Antibody edits against a Bacillota cytochrome C biogenesis protein

The surface this antibody Fv covers on the cytochrome C biogenesis protein from Bacillota is made of two helical stretches, the loops that adjoin them and parts of the neighbouring strands. It mixes polar, charged and hydrophobic side chains.

Target sequence: MTIQYLKLEIFIPTTHFRILQKALQSVDAGHIGNYDSCLSYSPVKGTWRPLEGTTPYIGKKNEISEEEEYKVEVTIKKENLEKTMAAVKEIHPYEEPVINIIPLYAAGI

Starting antibody: VH: QVQLQQWGAGLLKPSETLSLTCAVYGGSFSKASLSWIRQPPGKGLEWIGEIYAPRYTNYNPSLKSRVTMSVDTSKNQFSLKVSSVTAADTAVYFCARIRYGRDGSAVWGKGTTVTVSS VL: QSVLTQPPSASGTPGQRVSISCSGSSSNIGVSSVWWYQQLPGTAPKLLIFNNNNRPSGVPDRFSGSKSGTSASLAISGLRSEDEADYYCAAHDFSSNSQVFGTGTKVTVL

Every structure and outcome here is a computer prediction, with nothing measured at the bench. Residues are numbered sequentially along each chain, not by an antibody scheme. Each variant is built on and compared with the parent sequence, meaning the best design up to that point.

We begin with heavy-chain S105Y, at a CDR-H3 serine that has no steady contact with the target. Predicted binding is essentially unchanged, so the edit is not kept. The tyrosine finds no lasting partner either, which probably explains the indifference, although light-chain N52 gains a hydrogen bond to target E68.

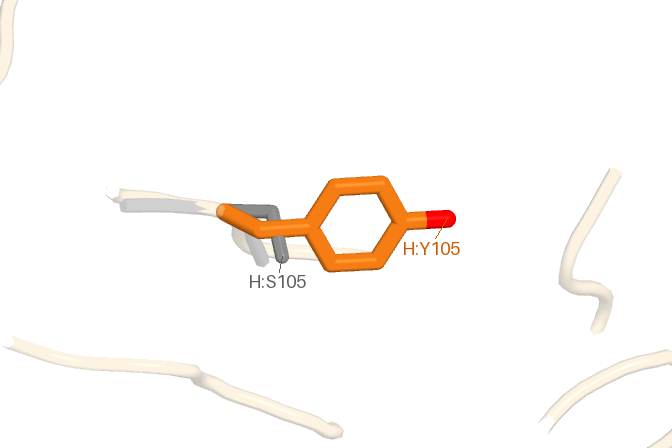
Heavy-chain S105Y, with the old side chain gray and the new one orange; target residues, blue in close-ups, are too distant to be drawn here. Only one of the repeated predictions is pictured each time, with dashes for its possible hydrogen bonds; the description keeps to bonds found in a majority of the models.

Heavy-chain N58D puts an acid in CDR-H2, where the asparagine grazes target I19 and K22. The predicted effect is neutral, and the parent sequence stands. The aspartate only brushes K22 and forms no salt bridge, so an opposite charge nearby is apparently not enough.

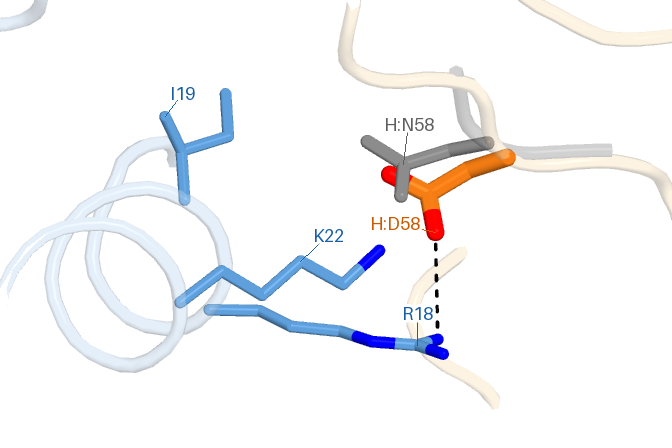
Heavy-chain N58D beside target R18, I19 and K22.

Light-chain H92A removes a CDR-L3 ring that rests against target T15. This is predicted to weaken binding greatly, and the histidine stays. Alanine still touches T15, and heavy-chain N58 even gains a hydrogen bond to target K22, so the contacts do not explain the loss. The ring may fill space or support the loop in a way a methyl group cannot.

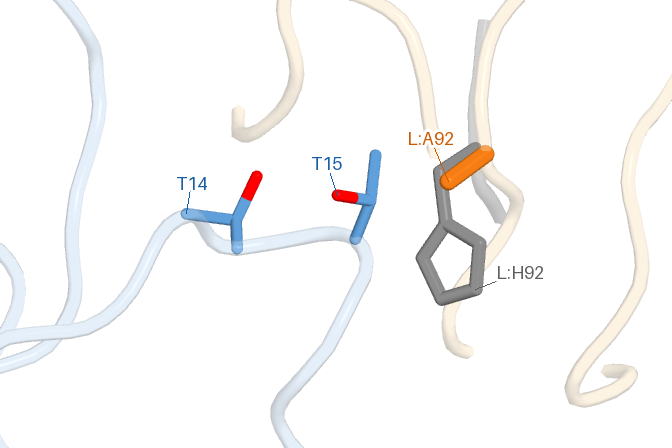
Light-chain H92A with target T14 and T15.

Light-chain H92Y swaps the same histidine on target T15 for a larger ring. Predicted binding holds level, and the edit is not adopted. Tyrosine covers both T14 and T15 of the target, while heavy-chain Y100 loses contact with target H16. Taken with the alanine result, this suggests that bulk matters here more than histidine's particular chemistry.

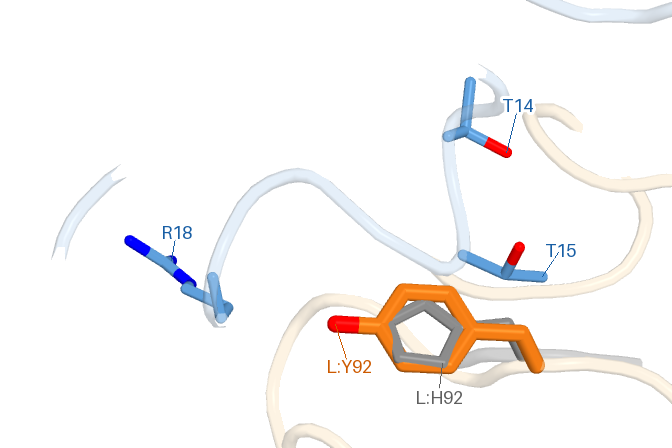
Light-chain H92Y with target T14, T15 and R18.

The next variant combines heavy-chain Y56R+Y100N with light-chain N97Q. The first tyrosine lies against target I19, K22 and I91, the second against T15 and H16, and the asparagine against R18. The predicted effect is negative, and none is kept. The arginine now touches target R18 and I19, the new asparagine only H16, and the glutamine still R18. Heavy-chain Y52 also loses its hydrogen bond to target H16 and its hold on I91. Stripping aromatic cover from the two isoleucines is a plausible cause, but no edit is isolated.

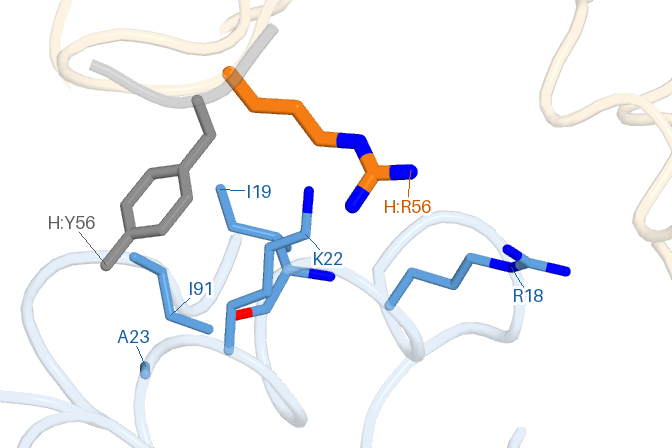
Heavy-chain Y56R among target R18, I19, K22, A23 and I91.

Heavy-chain R102F comes with light-chain S33R+H92L. The arginine lies on target W48 and Y94 and hydrogen bonds through its backbone to E67 and Y94; the serine skims target E68, and the histidine meets T15. Together they are predicted to weaken binding and are dropped. The pose shifts, placing the phenylalanine at target Y57 and I58, the new arginine in a salt bridge with E67, and the leucine on T15 and R18. Other polar contacts appear, but heavy-chain K31 no longer packs against target H92 and P93, nor heavy-chain Y52 against H16. The new contacts seem not to repay the loss of the original seating.

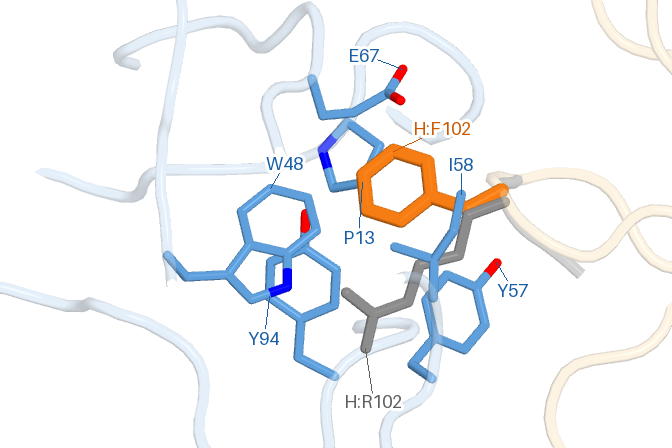
Heavy-chain R102F, with the old binder laid onto the new pose, near target W48, Y57, I58, E67 and Y94.

Light-chain F94W+N97Q enlarges two CDR-L3 residues, a phenylalanine against target F17, R18, Y41 and Y70 and an asparagine against R18. The pair has a negative predicted effect and is set aside. Both replacements keep the same partners, and heavy-chain K31 adds a contact with target E95. Crowding is conceivable, but the contacts offer no clear reason.

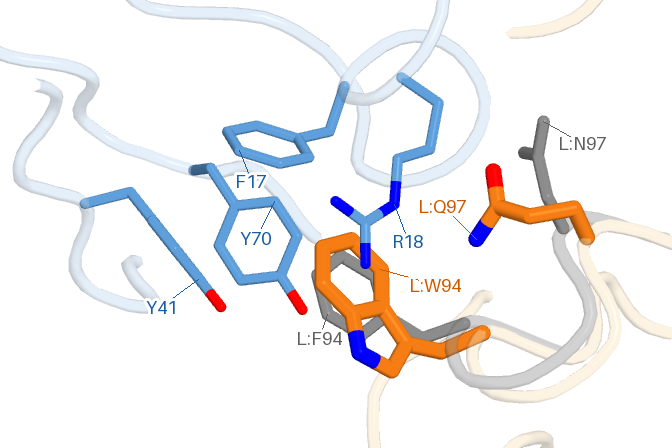
Light-chain F94W+N97Q with target F17, R18, Y41 and Y70.

In light-chain N54Q+N97D, the first asparagine is a CDR-L2 residue in faint contact with target W48 and I58, and the second is the one on R18. No real change in binding is predicted, so the parent sequence remains. The glutamine stays at the fringe, near target W48, S65 and E66. The aspartate touches R18 without forming a salt bridge, perhaps for lack of reach or a suitable angle.

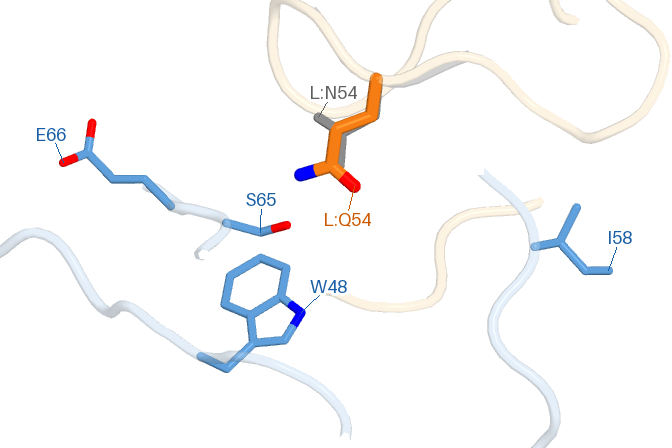
Light-chain N54Q near target W48, I58, S65 and E66.

Heavy-chain K31N is tried with light-chain V31L+P56Y. The lysine hydrogen bonds to the backbone of target K89 and H92 and lies along H92 and P93. The valine's backbone bonds to target T14, and the proline just reaches I58. The variant is predicted to weaken binding and goes no further. Asparagine keeps the H92 bond but not the K89 one, leucine loses the T14 bond, and tyrosine meets target Y57. Heavy-chain Y52 again gives up its bonds to target H16 and I91. The lost hydrogen bonds probably matter, though the blame cannot be divided.

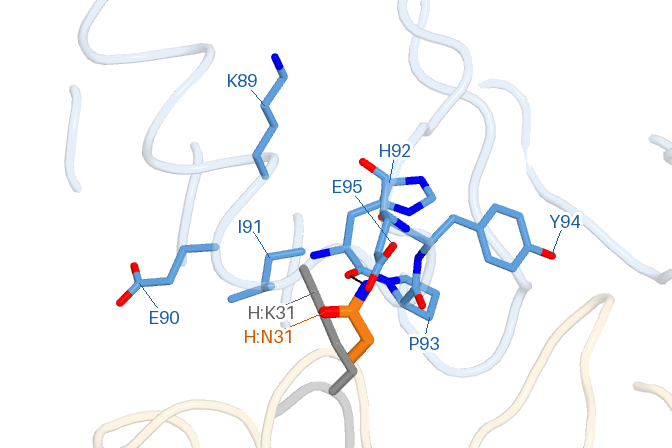
Heavy-chain K31N beside the target stretch from K89 to E95.

Light-chain F50N+N51D alters a framework phenylalanine on target I58 and an asparagine that grazes E67. The predicted effect is about nil, and neither edit is retained. Contact with I58 fades, and the aspartate sits near the like charge of E67. Tolerance of both changes suggests that this edge contributes little.

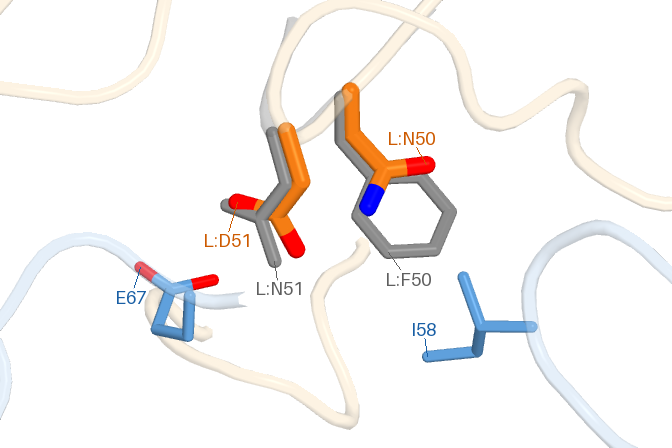
Light-chain F50N+N51D with target I58 and E67.

Light-chain F94D replaces the ring lying against target F17, R18, Y41 and Y70 with a small acid. The predicted effect is positive, and this becomes the parent sequence. Aspartate forms a salt bridge with R18 and both touches and hydrogen bonds to Y70. As a single edit it earns the credit: despite the aromatic neighbours, pairing with the arginine appears to be worth more than covering the patch with a ring, whether phenylalanine or tryptophan.

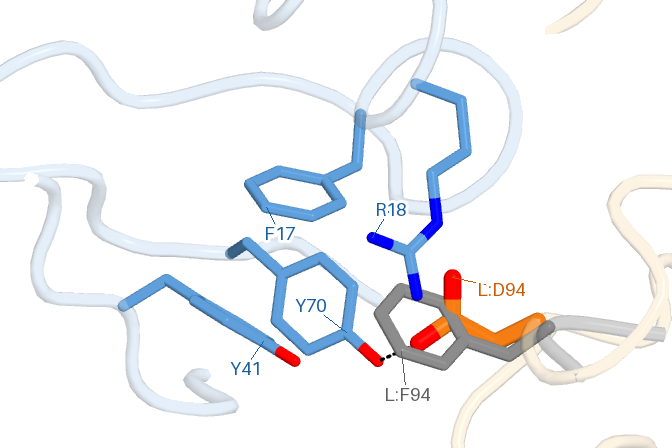
Light-chain F94D with target F17, R18, Y41 and Y70.

Heavy-chain S33N is then combined with light-chain V31I+H92Y. The CDR-H1 serine has no steady partner, the valine's backbone bonds to target T14, and the histidine rests on T15. The combination is predicted to strengthen binding, and all three edits are carried forward. Asparagine hydrogen bonds to target H16 as heavy-chain Y52 gives up that role, isoleucine preserves the T14 bond, and tyrosine spans T14 and T15. Light-chain D94 lets go of target Y70. Since the tyrosine alone was neutral earlier, the new H16 bond is an attractive explanation, though not an isolated one.

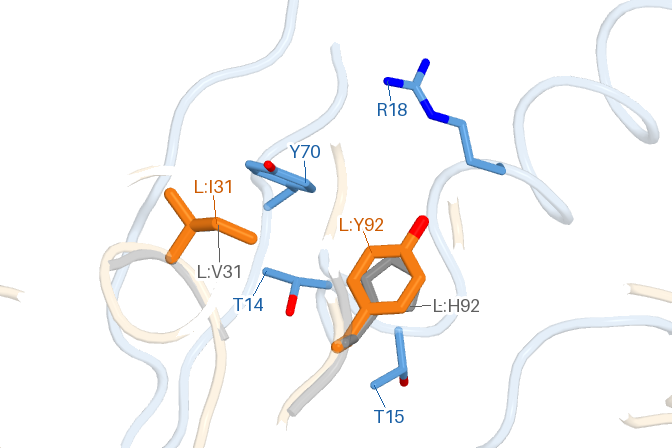
Light-chain V31I+H92Y with target T14, T15, R18 and Y70.

Heavy-chain R102L is paired with light-chain N51K. The arginine lies on target W48 and Y94, with a backbone bond to the latter, while the asparagine skims W48, E66 and E67. Predicted binding weakens, and the parent sequence is unchanged. Lysine makes a salt bridge with target E67, but leucine leaves both aromatics for target Y57. Losing the arginine's seat probably outweighs the added charge pair.

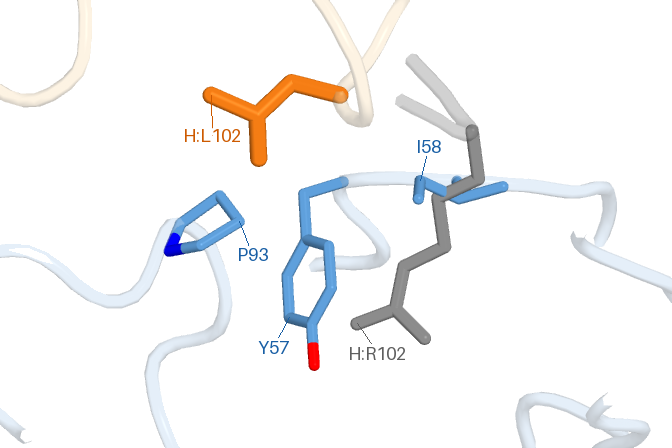
Heavy-chain R102L, with the old binder laid onto the new pose, near target Y57, I58 and P93.

Heavy-chain Y100N+R102Y changes the CDR-H3 tyrosine on target T15 and H16 and the arginine on target W48 and Y94. The predicted effect is negative, so both are discarded. Asparagine retains only H16 and the new tyrosine only W48. Heavy-chain D103 gains target T55, but heavy-chain N33 loses its H16 bond and light-chain Y92 its T14 contact. The original pair may help position the neighbouring loops as well.

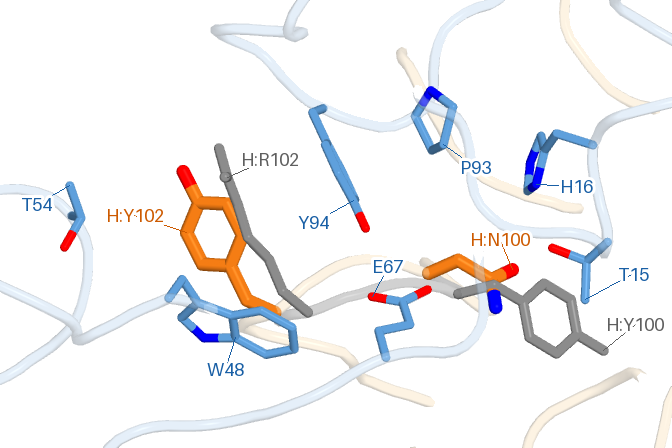
Heavy-chain Y100N+R102Y among target T15, H16, W48, E67 and Y94.

Next, heavy-chain R55L+Y100H accompanies light-chain S33D. The arginine forms a salt bridge with target E90, the tyrosine covers T15 and H16, and the serine lightly touches E67 and E68. This variant is predicted to weaken binding severely and is not kept. It cannot be placed reliably on the target, so there are no new contacts to read. Removing a salt bridge while setting an acid beside two glutamates could be costly, but that is conjecture.

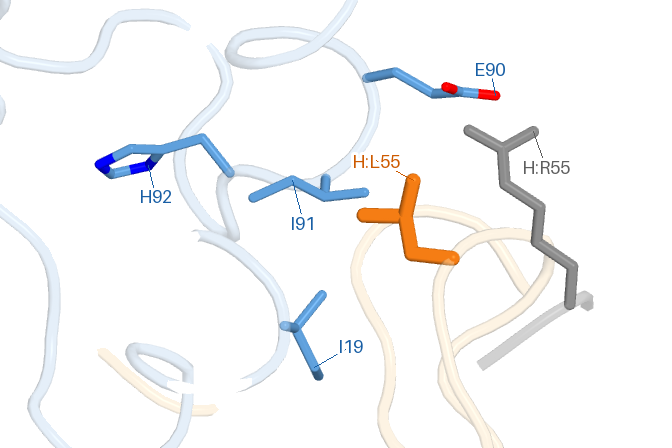
Heavy-chain R55L, with the variant laid onto the earlier design's pose, near target I19, E90, I91 and H92.

Light-chain S33Y changes only that CDR-L1 serine beside target E67 and E68. The predicted effect is strongly negative, and the serine stays. Tyrosine lies against E67 and bonds to the backbone of E66 and E67, and heavy-chain R102 gains a salt bridge to E67, among other additions. Yet that arginine loses its backbone bond to target Y94, and heavy-chain N33 its bond to H16. The large ring seems to gain contacts at the rim by disturbing those at the centre.

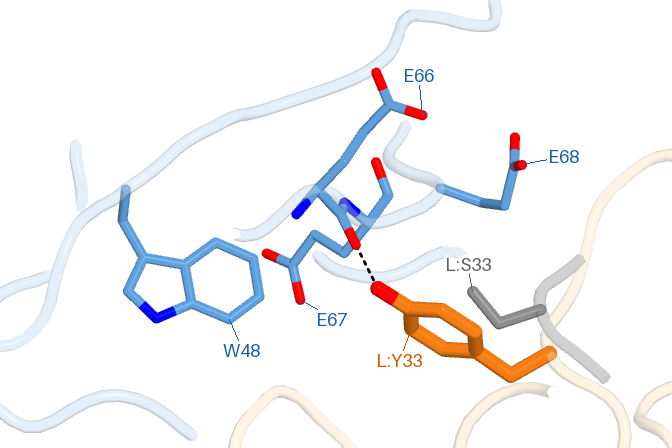
Light-chain S33Y with target W48, E66, E67 and E68.

Heavy-chain Y52L is combined with light-chain N97E. The tyrosine sits against target H16, I19 and I91 and bonds to the I91 backbone, while the asparagine touches R18. The pair is predicted to strengthen binding and joins the parent sequence. Leucine keeps H16 and I19, and glutamate keeps R18 while adding a salt bridge to target K22. In the heavy chain, A53 now meets target I91, R99 bonds to the backbone of target P93, and K31 touches target Y94 but loses a bond to the E90 backbone. Glutamate plausibly supplies the reach that aspartate lacked and the charge that glutamine lacked, though the repacking around leucine may matter as much.

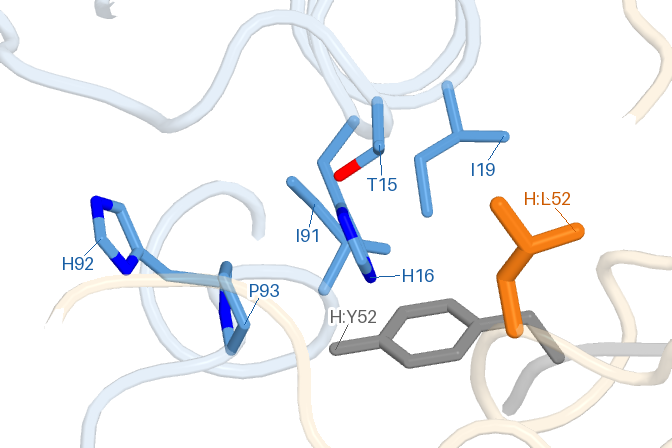
Heavy-chain Y52L among target T15, H16, I19, I91, H92 and P93.

The best design overall therefore carries heavy-chain S33N+Y52L and light-chain V31I+H92Y+F94D+N97E. It is predicted to bind far more strongly than the starting antibody, and its interface is modelled with confidence.

Final antibody: VH: QVQLQQWGAGLLKPSETLSLTCAVYGGSFSKANLSWIRQPPGKGLEWIGEILAPRYTNYNPSLKSRVTMSVDTSKNQFSLKVSSVTAADTAVYFCARIRYGRDGSAVWGKGTTVTVSS VL: QSVLTQPPSASGTPGQRVSISCSGSSSNIGISSVWWYQQLPGTAPKLLIFNNNNRPSGVPDRFSGSKSGTSASLAISGLRSEDEADYYCAAYDDSSESQVFGTGTKVTVL

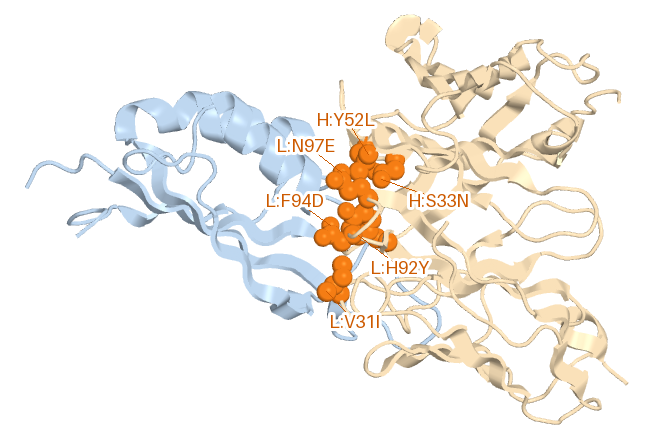
The whole final complex, with the target pale blue, the binder pale orange and the side chains that differ from the start as orange spheres.

For this target, the predictions favor acids facing its basic helix: aspartate at light-chain 94 for R18, the best isolated gain, and glutamate at light-chain 97 for K22. Over the target's T14 to H16 loop they favor rings at light-chain 92 and heavy-chain 100, valine or isoleucine at light-chain 31, and a hydrogen bond partner for H16, here heavy-chain N33. Target I19 and I91 take hydrophobic cover from heavy-chain L52, A53 and Y56. Long basic side chains serve the target stretch from K89 to E95, with heavy-chain K31 on its backbone, heavy-chain R55 and R99 paired with E90 and E95, and heavy-chain R102 on target W48 and Y94. Much of this rests on combined edits, so individual shares are uncertain.

The clearest things to avoid are shrinking light-chain 92 to alanine and putting a bulky ring at light-chain 33, where serine is never bettered. Every variant replacing heavy-chain Y100 or R102 is also predicted to bind more weakly. New contacts around target Y57 and E67 do not make up for loosening the hold on target H16 and Y94.